# Nanobody variants against a bacterial DNA repair methyltransferase

The target is a bacterial methylated-DNA--protein-cysteine methyltransferase, possibly just one domain of it. The site combines a hydrophobic helix face, a patch around a tryptophan and a histidine, and loops carrying glutamates.

Target sequence: MSSIFQSIHKLVAKIPPGRVATYGQIAAMLGVPGGARTVGWAMHGLPEGSEVPWHRVVGAGGLVRLPEFEGKAVQVILLRQEDVEVDGRGRIDLERFQWTAE

Starting nanobody (VHH): QVQLQESGGGLVQPGGSLRLSCAASGFTFRNAIMSWVRQAPGEGREWVSFIIISVDATNYADSVKGRFTIARDNVKNTLYLLMDSLKSDDTAVYYCAKQRNPVRFGKNAYWGQGTQVTVSS

The two are predicted to dock like this:
Amino acid sequence: MSSIFQSIHKLVAKIPPGRVATYGQIAAMLGVPGGARTVGWAMHGLPEGSEVPWHRVVGAGGLVRLPEFEGKAVQVILLRQEDVEVDGRGRIDLERFQWTAE
Amino acid sequence: QVQLQESGGGLVQPGGSLRLSCAASGFTFRNAIMSWVRQAPGEGREWVSFIIISVDATNYADSVKGRFTIARDNVKNTLYLLMDSLKSDDTAVYYCAKQRNPVRFGKNAYWGQGTQVTVSS
Repeated sequence: MSSIFQSIHKLVAKIPPGRVATYGQIAAMLGVPGGARTVGWAMHGLPEGSEVPWHRVVGAGGLVRLPEFEGKAVQVILLRQEDVEVDGRGRIDLERFQWTAE
Repeated sequence: QVQLQESGGGLVQPGGSLRLSCAASGFTFRNAIMSWVRQAPGEGREWVSFIIISVDATNYADSVKGRFTIARDNVKNTLYLLMDSLKSDDTAVYYCAKQRNPVRFGKNAYWGQGTQVTVSS
């Protein structure tokens, strides 16, 4: 696993329950070459059984962005278990729920 | 190695009930996302239900909601599908699946061999 992927996973692990971060936000915080796309590849490459809270990473505008309906449904369920509101179109109000790490 | 073995299929009358089992090994069962998928003759695969075992959260396809219950036994590492009020439309091969990477749900799953359920009217 590359060092940049490890850095992305470590940062994502810091997102608290009840908060979300966008792929672009994660990329910007780490200065990742390739931006949000590289963050996406790092999340796709999570090892089986990982405890990294992948469900707290969402698309631009707060959109749950998994390609398969069942995976999208899993992400929505996990977010709602943490009291994150997700509307019927899979969108999250970032003004309310976006992680504001300093 | 991930291994999934379905059992409990058979022939049942409409309105009847059946319990499918899926014996699982080769992974930490209590942390898994597990699902049931079915395939009727000449049709594509249809998602039936999943469970996020760690948080005991379930979801069902509209076609089975209220009739089917997904369950598990963390001691026996066994996934169940309790099927009630069976209809002829439920006739299919039923597969147990373990999701490998939740970001790529479905495409990178481990599958069992399937068990046939036949509801004769």

Numbering is sequential along each chain and follows no antibody scheme. All structures and outcomes here are computed predictions, untested at the bench.

## The His44 patch and its surroundings

The first variant is Ile33Trp/Phe50Val/Arg104Tyr. In the starting binder, Ile33 touches target Val74, Phe50 covers target Ala73, Val74 and Ile77, and Arg104 hydrogen-bonds to target His44. The combination is predicted to be harmful. The model cannot place it reliably, so no single mutation can be blamed.

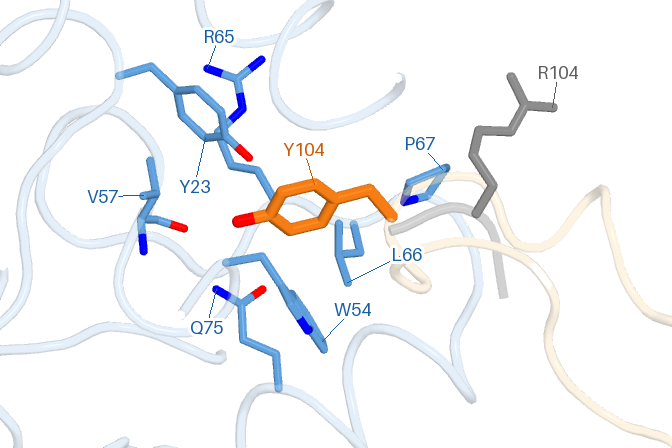
Arg104Tyr laid onto the earlier design's pose, with the old side chain gray, the new one orange, and target residues including Trp54, Leu66 and Pro67 blue. Here and below, any dashes link polar atoms that lie close in one sampled model; a bond that most other predictions lack is treated as absent in the text.

Lys107Arg changes a CDR3 residue that forms a salt bridge with target Glu68. It is predicted to be neutral, and the starting design remains the current lead. The arginine keeps the positive charge but finds no lasting contact.

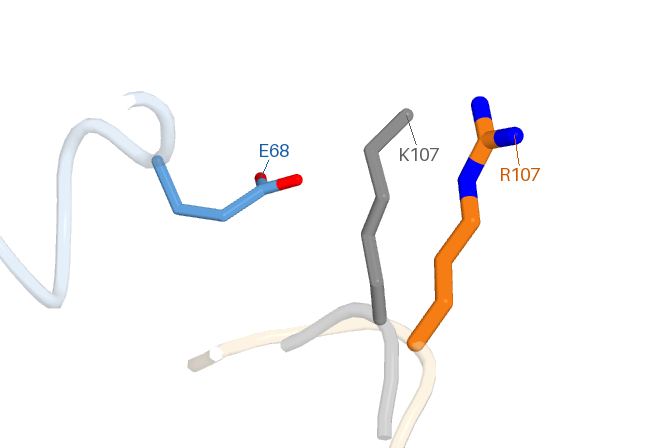
Lys107Arg with target Glu68.

Ile33Leu/Asn59Tyr/Arg104Leu replaces residues touching target Val74, Ile77 and His44, respectively. By the model, this variant is less likely to bind. It has no dependable pose from which to read a cause.

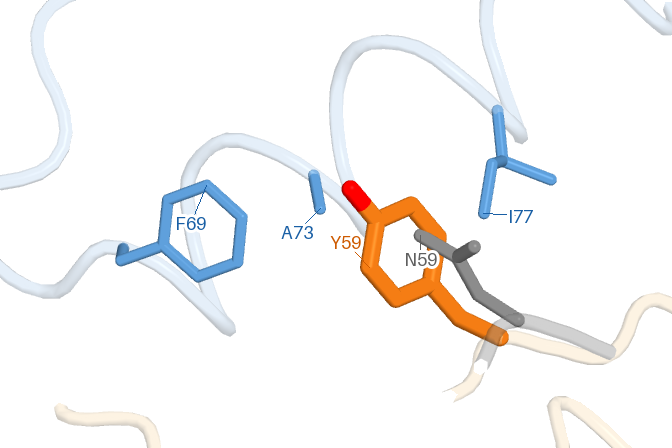
Asn59Tyr with target Phe69, Ala73 and Ile77.

## The acidic loops

Lys98Tyr/Gln99Glu/Lys107Arg alters the lysines paired with target Glu48 and Glu68, plus a glutamine with no regular target partner. The modelled interface improves greatly, and this becomes the current lead. Tyr98 lies against Glu48 and hydrogen-bonds to it, Arg107 forms a salt bridge with Glu68, and Glu99 makes no persistent contact. Tyrosine may help by offering both a broad surface and a hydrogen-bond donor. Since Lys107Arg alone is neutral, the gain probably needs at least one of the other mutations.

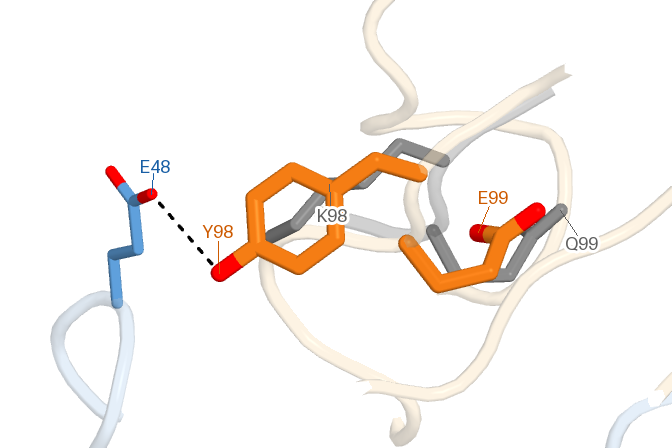
Lys98Tyr/Gln99Glu with target Glu48.

## The helix face and the Trp54 patch

In the current lead, binder Phe50 spans target Glu70, Ala73, Val74 and Ile77, binder Phe105 meets Glu70, Gly71 and Val74, and binder Tyr110 grazes Glu48. Phe50Gln/Phe105Ala/Tyr110Lys is predicted to be strongly deleterious, and no convincing complex emerges. A plausible reason is that losing both phenylalanines leaves much of the helix face uncovered.

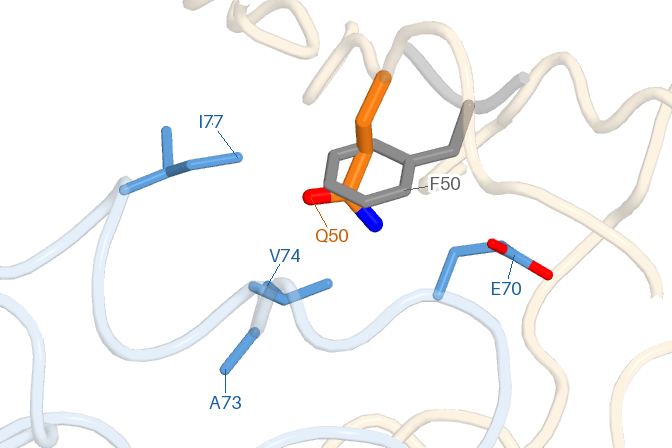
Phe50Gln with target Glu70, Ala73, Val74 and Ile77.

Phe27Ala/Pro102Gly/Val103Ala trims a CDR1 residue that brushes target Glu48, along with the CDR3 pair resting on target Trp54. Val103 also reaches target His44 and Leu66. The modelled interaction gets much weaker, and the binder's placement becomes uncertain. The smaller residues would bury less surface, and glycine may loosen a loop that proline restrains.

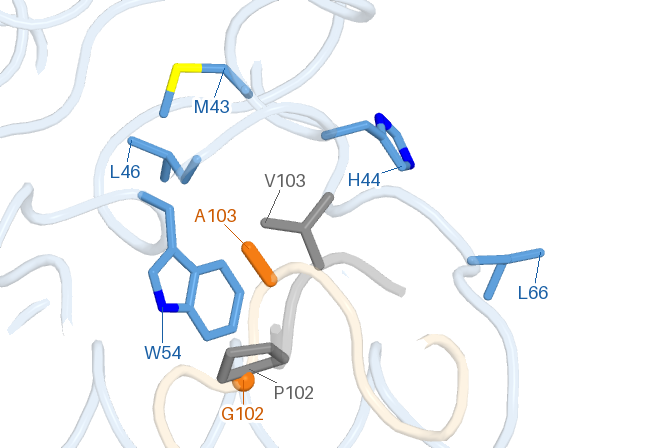
Pro102Gly/Val103Ala with target Met43, His44, Leu46, Trp54 and Leu66.

Phe50Leu changes only the CDR2 ring lying across the target helix from Glu70 to Ile77. The modelled interface deteriorates sharply. Leu50 just skims Val74 and Ile77, while elsewhere binder Ala57 picks up target Gln81 and binder Tyr98 loses its packing against Glu48. Hydrophobicity alone seems insufficient here: leucine lacks the ring's breadth, and the binder appears to shift as a result.

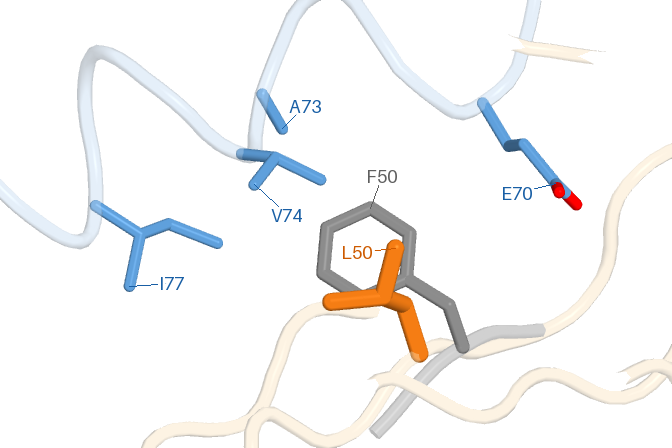
Phe50Leu with target Glu70, Ala73, Val74 and Ile77.

Pro102His/Val103Ile/Arg104Asn rewrites the stretch of CDR3 that contacts target Trp54, Leu66 and His44. The model finds this variant far less likely to bind and settles on no clear arrangement. Larger residues at 102 and 103 may crowd the patch, though their effects cannot be separated from that of Asn104.

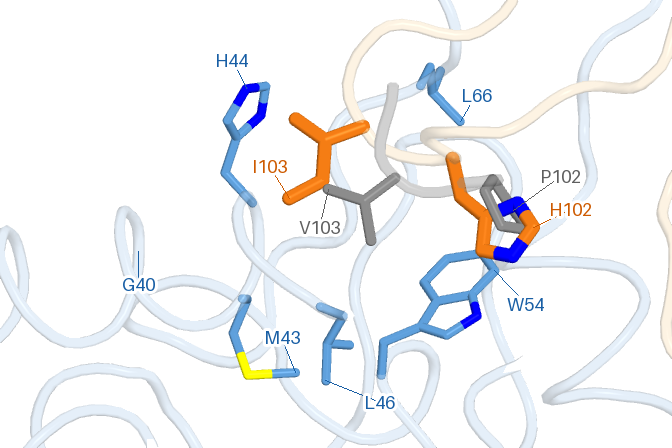
Pro102His/Val103Ile with target residues including Met43, His44, Trp54 and Leu66.

Phe50Leu/Val103Met/Arg104Ala changes the ring on the helix face and the neighbouring CDR3 residues that touch target His44. It is predicted to be very harmful. Met103 contacts target Met43, Trp54 and Leu66 and makes a backbone hydrogen bond to His44, which Ala104 hardly reaches. Leu50 covers only Glu70 and Val74, and binder Val55 and Phe105 lose their respective contacts with target Gln81 and Val74. Phe50Leu is damaging enough alone that this says little about the other mutations.

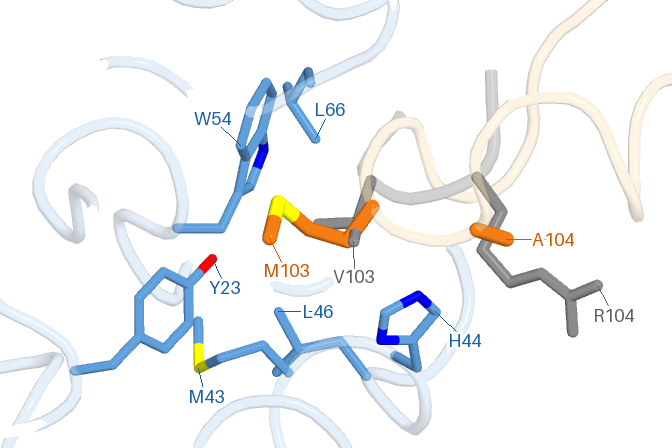
Val103Met/Arg104Ala with target residues including Met43, His44, Trp54 and Leu66.

Pro102Asn replaces just the proline sitting against target Trp54. The modelled interaction becomes far weaker, with no trustworthy pose. Proline can stack on an indole ring while also restricting the backbone, and asparagine probably does neither job as well.

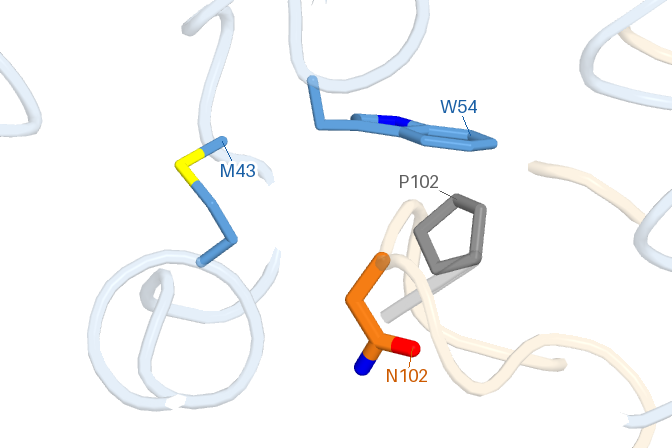
Pro102Asn with target Met43 and Trp54.

Next comes Ile52Phe/Phe105His/Arg107Ala. Binder Ile52 nestles among target Val74, Ile77 and Leu78, Phe105 lies on the same helix, and Arg107 pairs with target Glu68. The set is predicted to be highly deleterious, and the model cannot position the binder with confidence. Extra bulk at 52, a more polar ring at 105 and the missing salt bridge could each contribute.

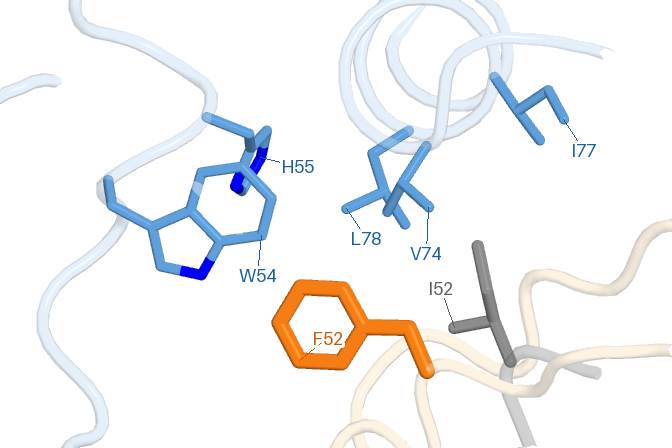
Ile52Phe with target residues including Val74, Ile77 and Leu78.

## Around Glu48 and along CDR3

Tyr98Lys/Arg104Leu/Ala109Val changes the hydrogen-bond partner of target Glu48, a residue leaning on target His44, and an alanine with no consistent contact. The modelled interface deteriorates badly. Lys98 only brushes Glu48, although binder Tyr110 now packs against that glutamate and hydrogen-bonds to it. Leu104 still meets His44, and Val109 stays clear of the target. Losing Tyr98 is the likeliest cause, suggesting that an opposite charge is not enough at Glu48, but the mutation is not isolated.

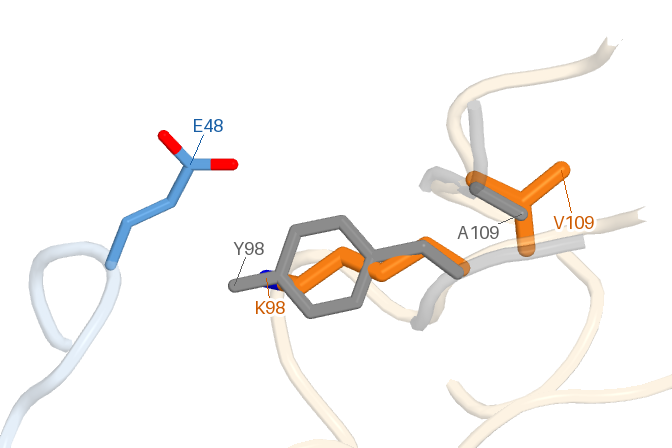
Tyr98Lys/Ala109Val with target Glu48.

In Ile33Leu/Tyr98Phe/Tyr110Leu, the outgoing Ile33 lightly touches target Val74, Tyr98 hydrogen-bonds to target Glu48, and Tyr110 grazes the same glutamate. The combination is predicted to be beneficial and becomes the current lead. Leu33 sits more fully on Val74, Phe98 keeps the packing on Glu48 without the hydrogen bond, and Leu110 has no stable contact. Binder Val103 gains a backbone-to-backbone hydrogen bond with target Glu68, while binder Asn101 loses its bond to the backbone of target Leu46. Better packing at Val74 or a slightly reseated CDR3 could explain the gain.

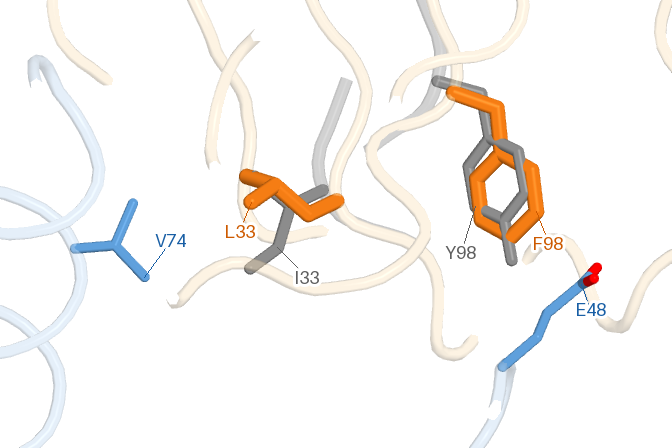
Ile33Leu/Tyr98Phe with target Glu48 and Val74.

Pro102His puts an imidazole where proline meets target Trp54. By the model, the variant is much less likely to bind, and its pose is unresolved. As asparagine fares similarly, the position probably depends on proline's compact, nonpolar ring and constrained backbone.

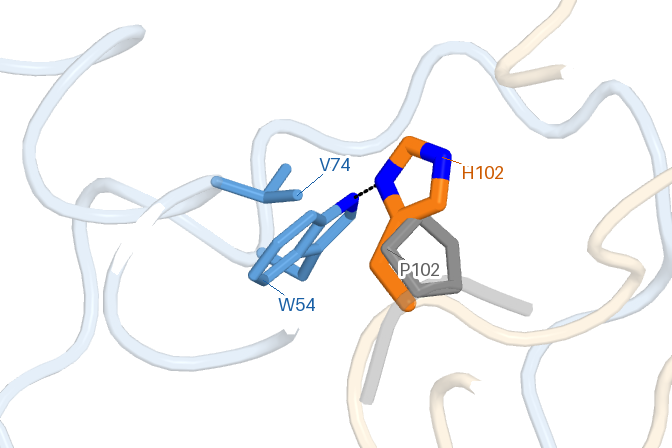
Pro102His with target Trp54 and Val74.

Ile53Trp/Phe98Lys/Arg107Glu changes a CDR2 residue with no regular contact, the ring on target Glu48, and the arginine that pairs with target Glu68 and now also touches Phe69. It is predicted to be severely harmful, leaving no reliable complex. Glu107 would be expected to repel Glu68, but losing the ring at 98 or adding bulk at 53 may matter too.

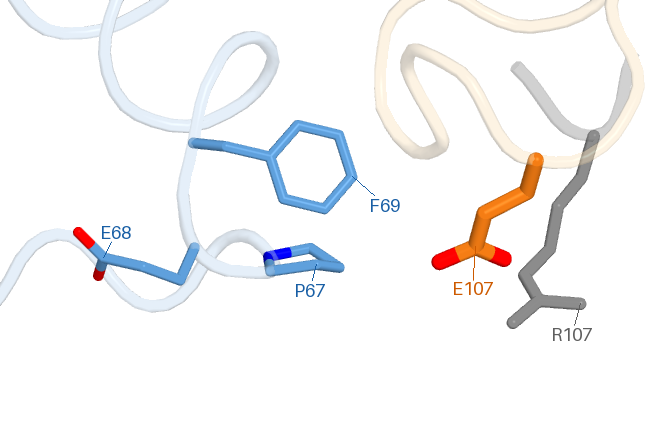
Arg107Glu with target Pro67, Glu68 and Phe69.

Phe98Tyr adds a hydroxyl to the ring lying against target Glu48. The modelled interaction gets stronger, and the mutation is kept. Tyr98 retains the packing and hydrogen-bonds to Glu48 again, which is the likely reason. This also suggests that the earlier gain with Phe98 comes from Ile33Leu, Tyr110Leu or both.

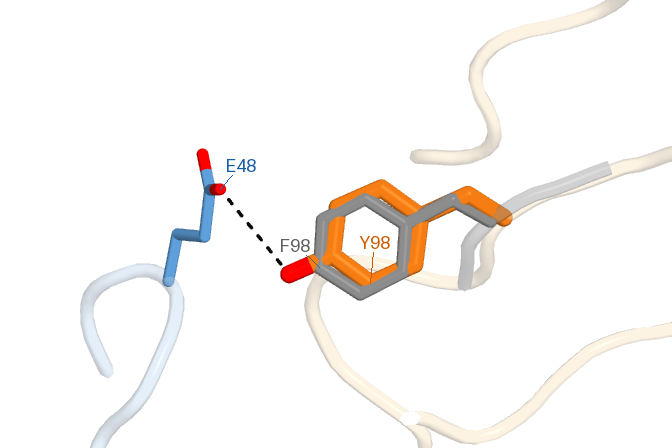
Phe98Tyr with target Glu48.

## The whole interface

The best design of the series carries Ile33Leu/Lys98Tyr/Gln99Glu/Lys107Arg/Tyr110Leu. The model is confident in its interface and rates it far more likely to bind than the start.

Final sequence: QVQLQESGGGLVQPGGSLRLSCAASGFTFRNALMSWVRQAPGEGREWVSFIIISVDATNYADSVKGRFTIARDNVKNTLYLLMDSLKSDDTAVYYCAYERNPVRFGRNALWGQGTQVTVSS

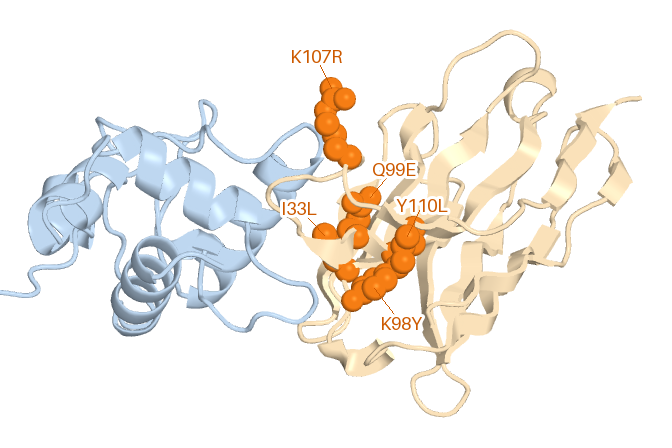
The final complex, with the target pale blue, the binder pale orange, and side chains that differ from the start as orange spheres.

On the target helix from Glu70 to Leu78, the predictions favor broad hydrophobic cover: aromatic rings at binder positions 50 and 105, with aliphatic Leu33 and Ile52 alongside. Phe50 has the most direct support. Framework Trp47 also touches Glu70 but is never varied.

At target Trp54 and His44, they favor a compact, constrained CDR3. Binder Pro102 rests on Trp54, while Val103 fits among Met43, His44, Trp54 and Leu66 and pairs its backbone with that of Glu68. Binder Asn101 hydrogen-bonds to the backbone of Met43 and His44, and Arg104 leans on His44. Of these, only the proline is tested alone.

At the acidic loops, they favor tyrosine at 98, offering target Glu48 both a ring and a hydrogen bond, with binder Arg100 packed nearby. A positive side chain at 107 appears to suit target Glu68, though arginine alone shows no advantage over lysine.

The clearest things to avoid, by the model, are shrinking Phe50 and trading Pro102 for a polar residue. Lysine at 98, replacing Phe105 and removing the positive charge at 107 also look unfavorable, although that evidence comes only from combined mutations.